# Shaping an antibody Fv against phage L5 Gp24

The target is the tail assembly protein Gp24 of Mycobacterium phage L5.

Target sequence: MTNVFTIDAFREEVKKKYAPVLIGLSDDVTVELKPLLKLGQKAREAVVEVFKEFADIPDLEEDDDDELVDEYSLQVCDIIAKAFRLIATKPKKLIAALDEEPDPRIRAELYAAVLNTWKRETQLGEAAPSPS

Starting Fv, numbered sequentially along each chain: VH: QVQLVQSGAEVKKPGASVKVSCKASGYTSTKTSMHWVRQAPGQGLEWMGRIQIQYELTKYAPRLQDRVTMTRDTSTSTVYMELSSLRSEDTAVYYCARRIADDGVPTFYWGQGTTVTVSS VL: DVVMTQSPLSLPVTLGQPASISCKSSQSLLDSRRYTLLNWFQQRPGQSPRRLIYEVSGRASGVPDRFSGSGSGTDFTLKISRVEAEDVGVYYCMQHIQNQLTFGQGTRLEIK

Predicted structure:
Amino acid sequence: MTNVFTIDAFREEVKKKYAPVLIGLSDDVTVELKPLLKLGQKAREAVVEVFKEFADIPDLEEDDDDELVDEYSLQVCDIIAKAFRLIATKPKKLIAALDEEPDPRIRAELYAAVLNTWKRETQLGEAAPSPS
Amino acid sequence: QVQLVQSGAEVKKPGASVKVSCKASGYTSTKTSMHWVRQAPGQGLEWMGRIQIQYELTKYAPRLQDRVTMTRDTSTSTVYMELSSLRSEDTAVYYCARRIADDGVPTFYWGQGTTVTVSS
Amino acid sequence: DVVMTQSPLSLPVTLGQPASISCKSSQSLLDSRRYTLLNWFQQRPGQSPRRLIYEVSGRASGVPDRFSGSGSGTDFTLKISRVEAEDVGVYYCMQHIQNQLTFGQGTRLEIK
């Protein structure tokens, strides 16, 4: 097989680095997450500090009871929310939509799903090492 | 009994990718994180990163962050580590490790290791 | 980053004699739950690491009582009161503060 790479294909790859990540909240409501390349240096540094804060949370132990699991889940939400305030164009709308879920564990999974989607889509651009 | 069982040995060429699996047997909790650690021939242990299984939240070692991806499949109790753009320096035994308290003692259990050889 | 430094890196011992391995961390390993997150592992030739000591001094299940851990702050010690032939291998200290692992360089224990 012959591999031919075109300038148009390269152009599309490069442009993806600058595209926002779109999160649909409900009918006709969408929130944008800024791609890593459109964050200023201060915002990038702040995102790194948020991920360092997550690393400070002790991991769950398998015999932790439901109250500890719920507390851990709410901490996960709180830390990810800080990242949303740095990367989302309408962070209050995004957070309010996610907070409609009353179960802390499910809510944390939703927060994490949005963040992981942003990390995956913004890393397609291969901008700079992002914190995880 | 609890075991971490890893996929088999792999031989790869430079520039390729490898995806190693680690399946928990006798253990279904998603509360604790899975770590990946590698050991080059005659060398010590190098932490590659971890994945918090419940939320698929990852932290990677800075030296590997651009090339490593960790994912999980909770329905099969399996965690995956993928390392891309392989180089000869990536030749190593790759281990998964996880903190488990199956007898009230919170210790790290290790998989049996997966040998990855990168050569032309 | 937390740096873990082991000494000695090579430890030849006569059967039946005691052995002592030092591990020093560049910072405190005390977590928010007030546990000190320092573990010791044994790796026999050709095998994966085996758990020995958790939380500085707790022996993992199935570990003989001739193995003991001690220390506080940034200084930790693994002792084997009476070395046996099966103890040959490499010993690692490991910290896991902030759910990240850092290992000492390893101490190779050999029988003279």

Every structure and binding outcome here is computed, and none is measured.

## CDR-H1 and the acidic loop

Trial 1 makes three VH swaps: K31->I, R50->M and L57->F. VH K31 lies against target L60 and E62 and hydrogen-bonds to the backbone of E62 and D64. In CDR-H2, R50 grazes target F54 and A55, while L57 rests on target F54.

For predicted binding, the set is inconsequential, so the starting design stays. VH I31 touches target L60 and V69, VH M50 has no steady partner, and VH F57 extends to target I80 and L115. Added hydrophobic contact may offset the lost hydrogen bonds.

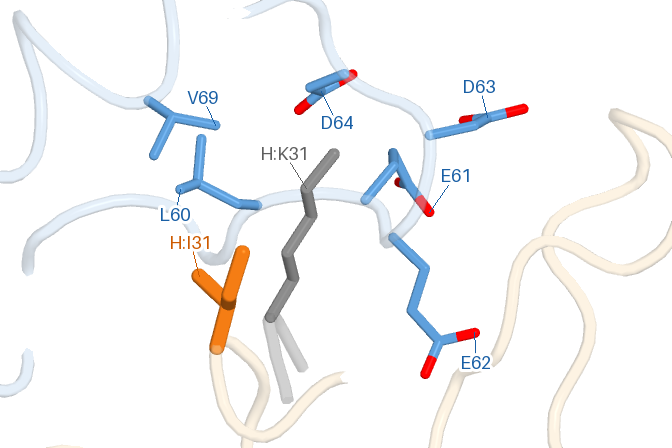
VH K31->I, with the old side chain gray, the new one orange, and target L60 through D64 and V69 blue. Dashes in these pictures mark polar contacts in a single prediction; the description keeps to bonds found in a majority of the models.

Trial 2 combines VH K31->H with R99->A and P106->R in CDR-H3. VH K31 holds the target's acidic loop, where VH R99 forms a salt bridge with E61 and VH P106 brushes the same glutamate.

Versus the best design so far, this variant is predicted to bind about equally well and is set aside. VH H31 keeps only target L60. VH A99 loses target E61, but VH R106 bridges to it, so one arginine plausibly covers for the other.

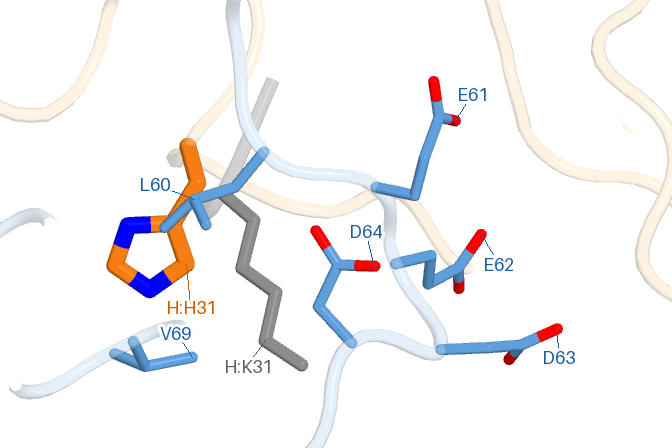
VH K31->H beside target L60 through D64 and V69.

Trial 3 pairs VH K31->I with VL Q98->L. That CDR-L3 glutamine touches target A55 and hydrogen-bonds to target D56.

The prediction marks the pair as probably affinity-lowering. The pose shifts, VH I31 again meets target L60 and V69, and VL L98 leans on target D56 without a hydrogen bond. Giving up polar contacts at both sites may be the cost.

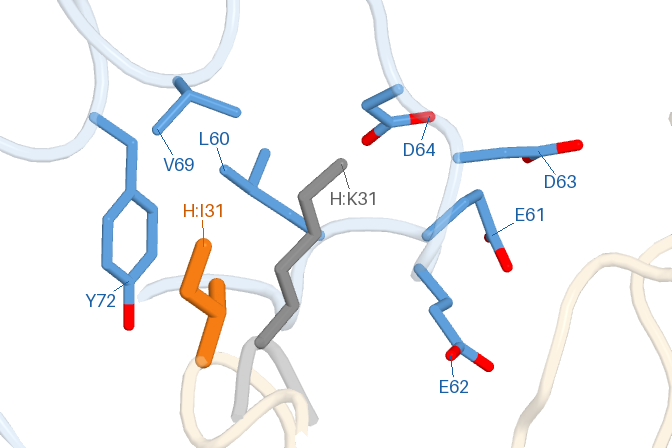
VH K31->I with target L60 through D64, V69 and Y72.

Trial 4 tries VH K31->W, VH E56->S and VL N99->K. Besides the lysine's hold on the loop, this involves a faint contact from VH E56 to target N116 and the packing of VL N99 against target D59.

The swaps greatly weaken modelled binding. The Fv cannot be placed reliably, so there are no trustworthy contacts to explain the loss.

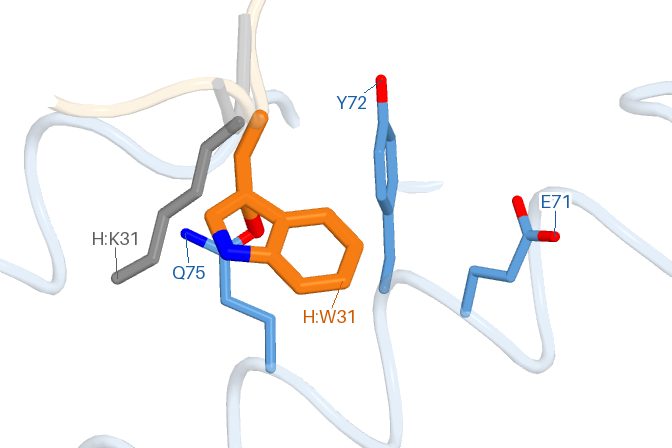
VH K31->W, with the old binder superposed on the new pose, near target E71, Y72 and Q75.

## CDR-H2 on the helices, CDR-H3 on the loop

Trial 5 makes VH Q52->I, L57->I and P106->R. VH Q52 skims target D59 and Y72, VH L57 sits on target F54, and VH P106 just reaches target E61.

For predicted binding, the combination is beneficial, and it becomes the best design so far. VH I52 still skims Y72 and VH I57 keeps F54, while VH R106 lies along E61 and forms a salt bridge with target D63. Positive charge facing an acidic loop is an appealing explanation, although the isoleucines may contribute too.

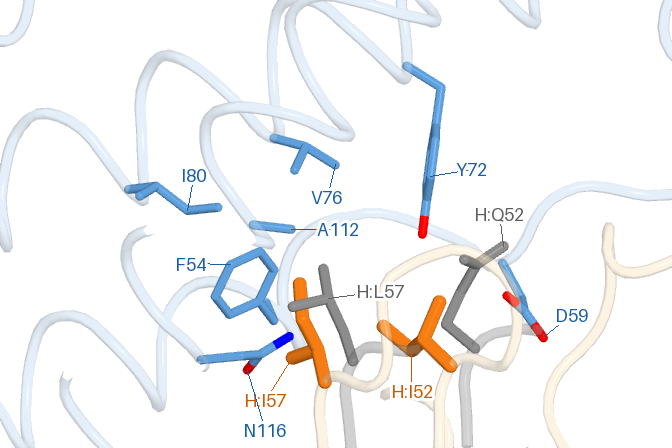
VH L57->I and Q52->I among target residues including F54, D59 and Y72.

Trial 6 adds VH Y55->F and D103->H. VH Y55 nestles among target Y72, V76, A108, E109 and A112, hydrogen-bonding to S73 and, through its backbone, to N116. VH D103 has no steady target contact.

Compared with the best design so far, the variant is expected to bind about as well and is not kept. VH F55 retains the tyrosine's contacts except the S73 bond, and VH H103 stays unengaged. The hydroxyl looks dispensable.

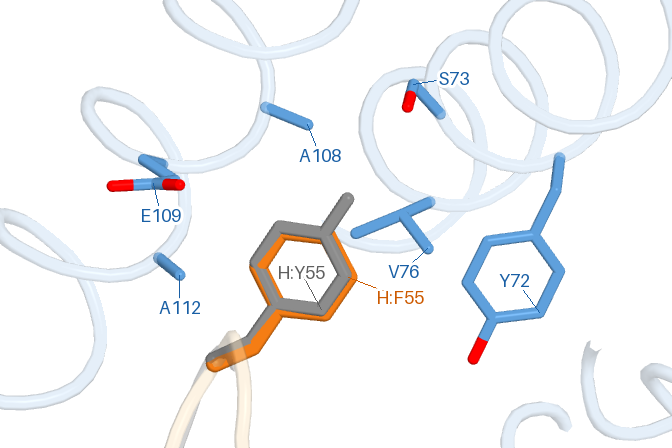
VH Y55->F against target Y72, S73, V76, A108, E109 and A112.

Trial 7 makes VH R99->N and VL S32->L. The arginine bridges to target E61, and the CDR-L1 serine grazes target P58.

This pair is computed to be strongly affinity-lowering. The pose moves, VH N99 scarcely reaches E61, and VL L32 finds no lasting partner. The lost salt bridge is a suspect, but trial 2 tolerates alanine at VH 99 with VH R106 also present. Asparagine itself, the VL leucine or the different background may therefore matter.

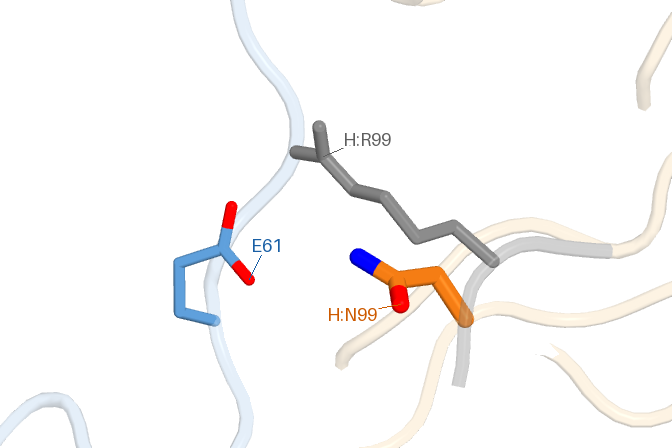
VH R99->N beside target E61.

Trial 8 repeats VH Y55->F on the helices, now with VH M34->S, a CDR-H1 position without steady target contact.

The swaps leave predicted binding about where it is, and neither is retained. VH S34 does not engage the target, and VH F55 again gives up only the bond to target S73, suggesting that the ring does the work.

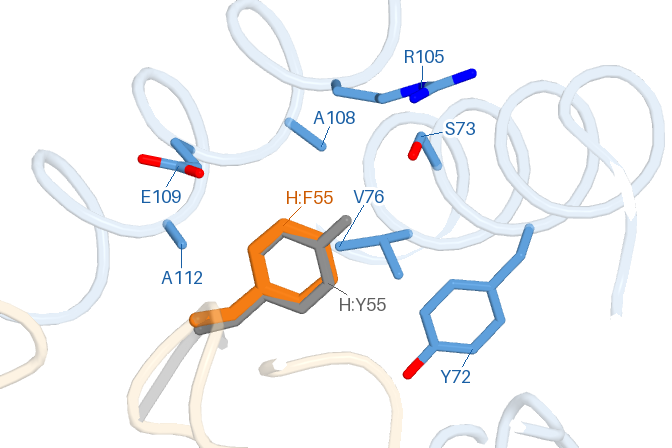
VH Y55->F with target residues including Y72, S73, V76 and R105.

Trial 9 makes VH I57->F and R106->E. The isoleucine touches target F54, while the arginine contacts target E61 and pairs with D63.

For modelled binding, the net effect is negligible, and the trial 5 design stands. VH F57 spreads across target F54, V76, I80 and A112. The pose shifts, VH E106 disengages, and VH Y27 loses target E62. Broader packing may compensate for a charge poorly suited to the loop, or the arginine may matter less than its contacts imply.

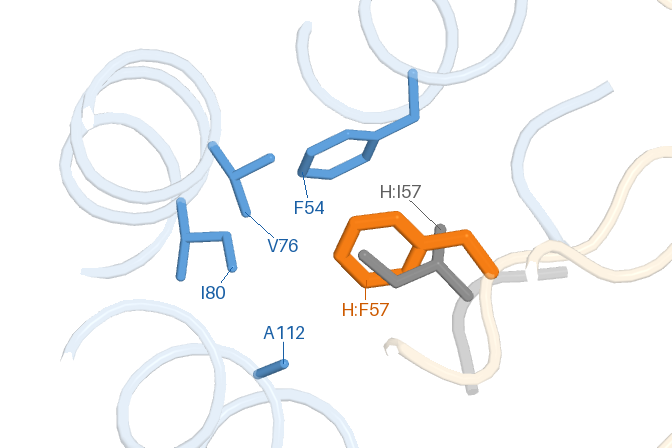
VH I57->F with target F54, V76, I80 and A112.

Trial 10 combines VH Q54->A, VH Y55->F and VL H96->F. VH Q54 only brushes target E109 here, VH Y55 occupies its helical patch, and VL H96, in CDR-L3, has no steady target contact.

Against the best design so far, the variant is predicted to bind similarly and is dropped. VH A54 still brushes E109, VH F55 preserves the ring's packing, and VL F96 remains unengaged. Such modest changes fit the flat result.

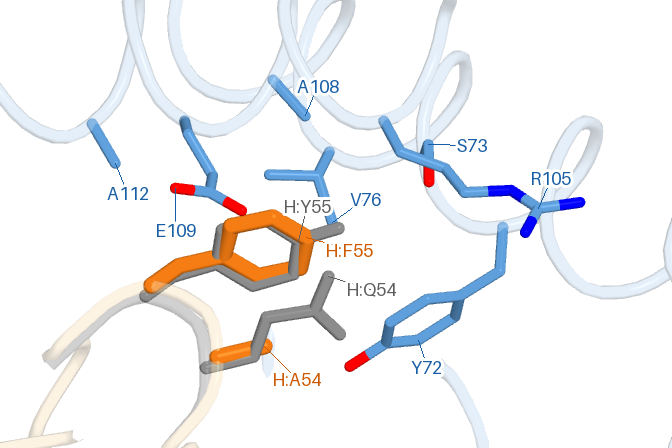
VH Y55->F and Q54->A near target residues including Y72, S73 and E109.

## Across the loop and the helical face

Trial 11 makes VH K31->M, T32->K and Q54->I. VH K31 lies along target L60 through E62 and bonds to the loop's backbone. VH T32 lightly touches target D59, L60 and E62, as VH Q54 does target E109.

The prediction classes this variant as affinity-lowering. In a shifted pose, VH M31 touches only target V69, VH K32 runs along target D59 through E62 and bonds to the L60 backbone, and VH I54 meets target E109. VH Y27 loses target E62, and VH Y55 loses target Y72. A lysine one position along may be an imperfect substitute, though no swap is isolated.

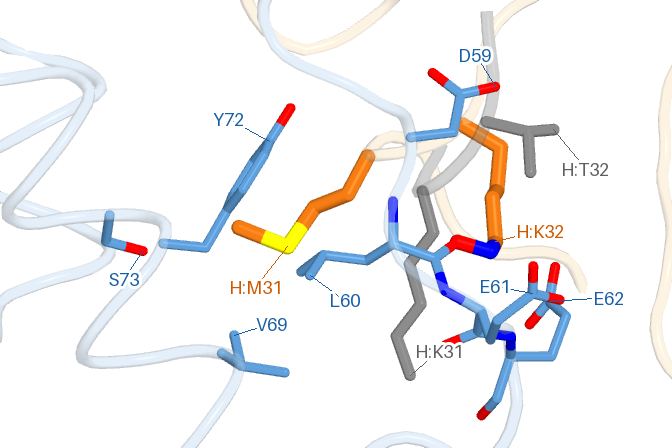
VH K31->M and T32->K with target residues including D59 through E62 and V69.

Trial 12 brings together VH M34->I, VH Y55->F and VL H96->F. Of the old residues, only the tyrosine steadily contacts the target, on its helical patch.

These swaps slightly strengthen predicted binding, and all are carried forward. VH F55 keeps the patch apart from target S73 and A112, while VH I34 and VL F96 make no steady contact. The pose shifts: VH H35 bonds to target D59 and VH R50 to the backbone of target A55 and I57, while VH Y27 releases target E62. Given trial 10, VH I34 or the retained VH Q54 may help seat the loops.

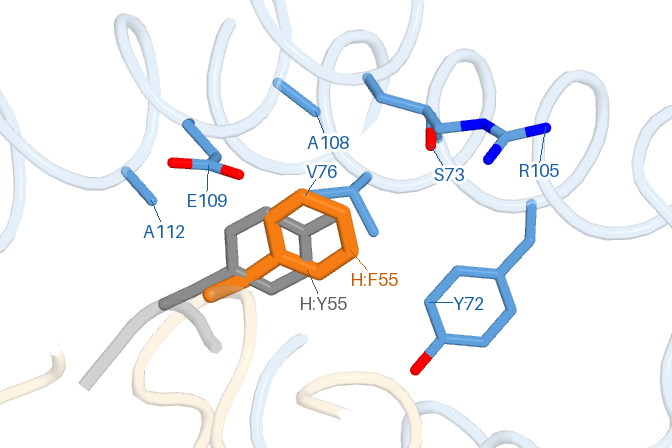
VH Y55->F facing target residues including Y72, V76, A108 and E109.

Trial 13 makes VH I52->Q, Q54->E and I57->L. In the current pose, VH I52 rests on target D59, VH Q54 hydrogen-bonds to target E109, and VH I57 touches target F54 and I57.

Versus the best design so far, this variant is predicted to bind far worse. VH E54 gains a salt bridge to target R105 but sits close to the like-charged E109. VH Q52 only grazes target D59 and Y72, VH L57 keeps just target F54, and the new bonds from VH H35 and R50 disappear. Repulsion and looser packing could both contribute.

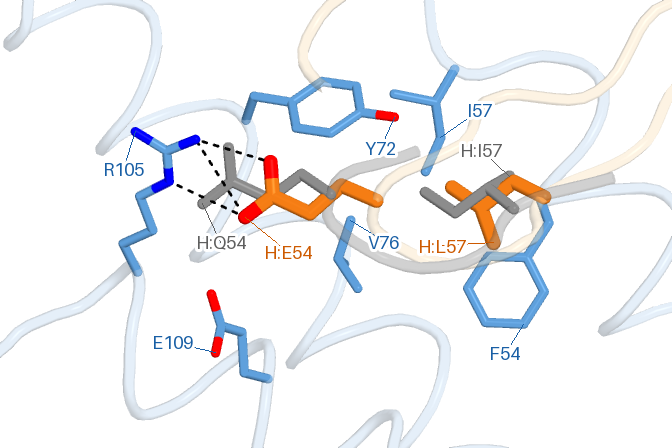
VH I57->L and Q54->E with target residues including F54, I57, R105 and E109.

Trial 14 makes VH I100->A in CDR-H3 and VL Y35->K in CDR-L1. The isoleucine grazes target E62, and the tyrosine has no steady partner on the target.

The pair is computed to be slightly affinity-enhancing and is kept. VH A100 skims target E61 and E62, and VL K35 stays unengaged. Next to the new alanine, VH A101 gains a backbone hydrogen bond to target E62 and touches D63. A smaller side chain may let CDR-H3 settle, and the lysine may favor the acidic surface from a distance.

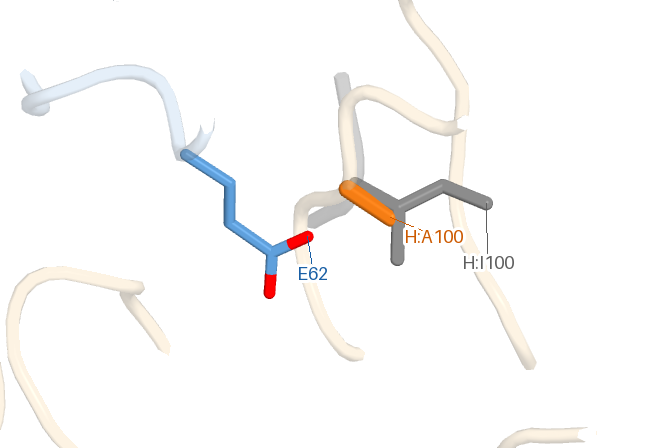
VH I100->A beside target E62.

## The whole interface

The overall best is the trial 14 design, predicted to bind far better than the start, with a confidently modelled interface. It carries VH M34->I, Q52->I, Y55->F, L57->I, I100->A and P106->R, plus VL Y35->K and H96->F.

Final Fv: VH: QVQLVQSGAEVKKPGASVKVSCKASGYTSTKTSIHWVRQAPGQGLEWMGRIIIQFEITKYAPRLQDRVTMTRDTSTSTVYMELSSLRSEDTAVYYCARRAADDGVRTFYWGQGTTVTVSS VL: DVVMTQSPLSLPVTLGQPASISCKSSQSLLDSRRKTLLNWFQQRPGQSPRRLIYEVSGRASGVPDRFSGSGSGTDFTLKISRVEAEDVGVYYCMQFIQNQLTFGQGTRLEIK

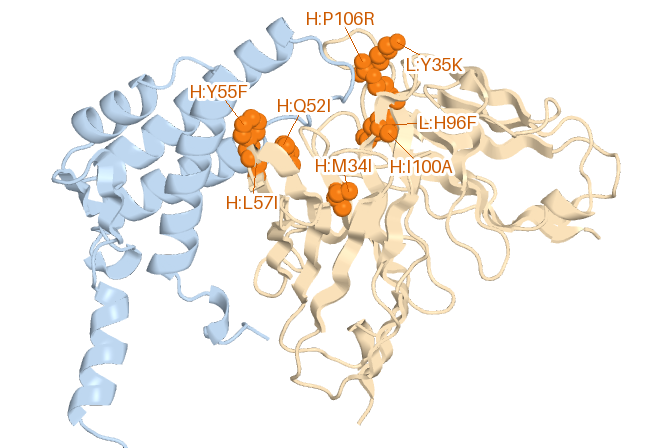
The final complex, with the target pale blue, the binder pale orange, and side chains that differ from the start as orange spheres.

Along the target's acidic loop, D59 through D64, the predictions favor positive charge and hydrogen-bond donors. VH R50, R98, R99 and R106 and VL R33 supply salt bridges, VH S33 and H35 bond to D59, and VH K31 holds the backbone. On the helices they favor hydrophobic side chains: an aromatic ring at VH 55 against target Y72 and V76, hydroxyl optional, and isoleucine or perhaps phenylalanine at VH 57 against target F54. Isoleucine at VH 52 and a neutral glutamine at VH 54, facing target E109, accompany the best results.

The predictions argue for caution about placing an acid beside target E109, putting asparagine at VH 99, or replacing VH K31 together with VL Q98 or N99. All of these lessons come from combined swaps, so they apply more firmly to the combinations than to any single residue.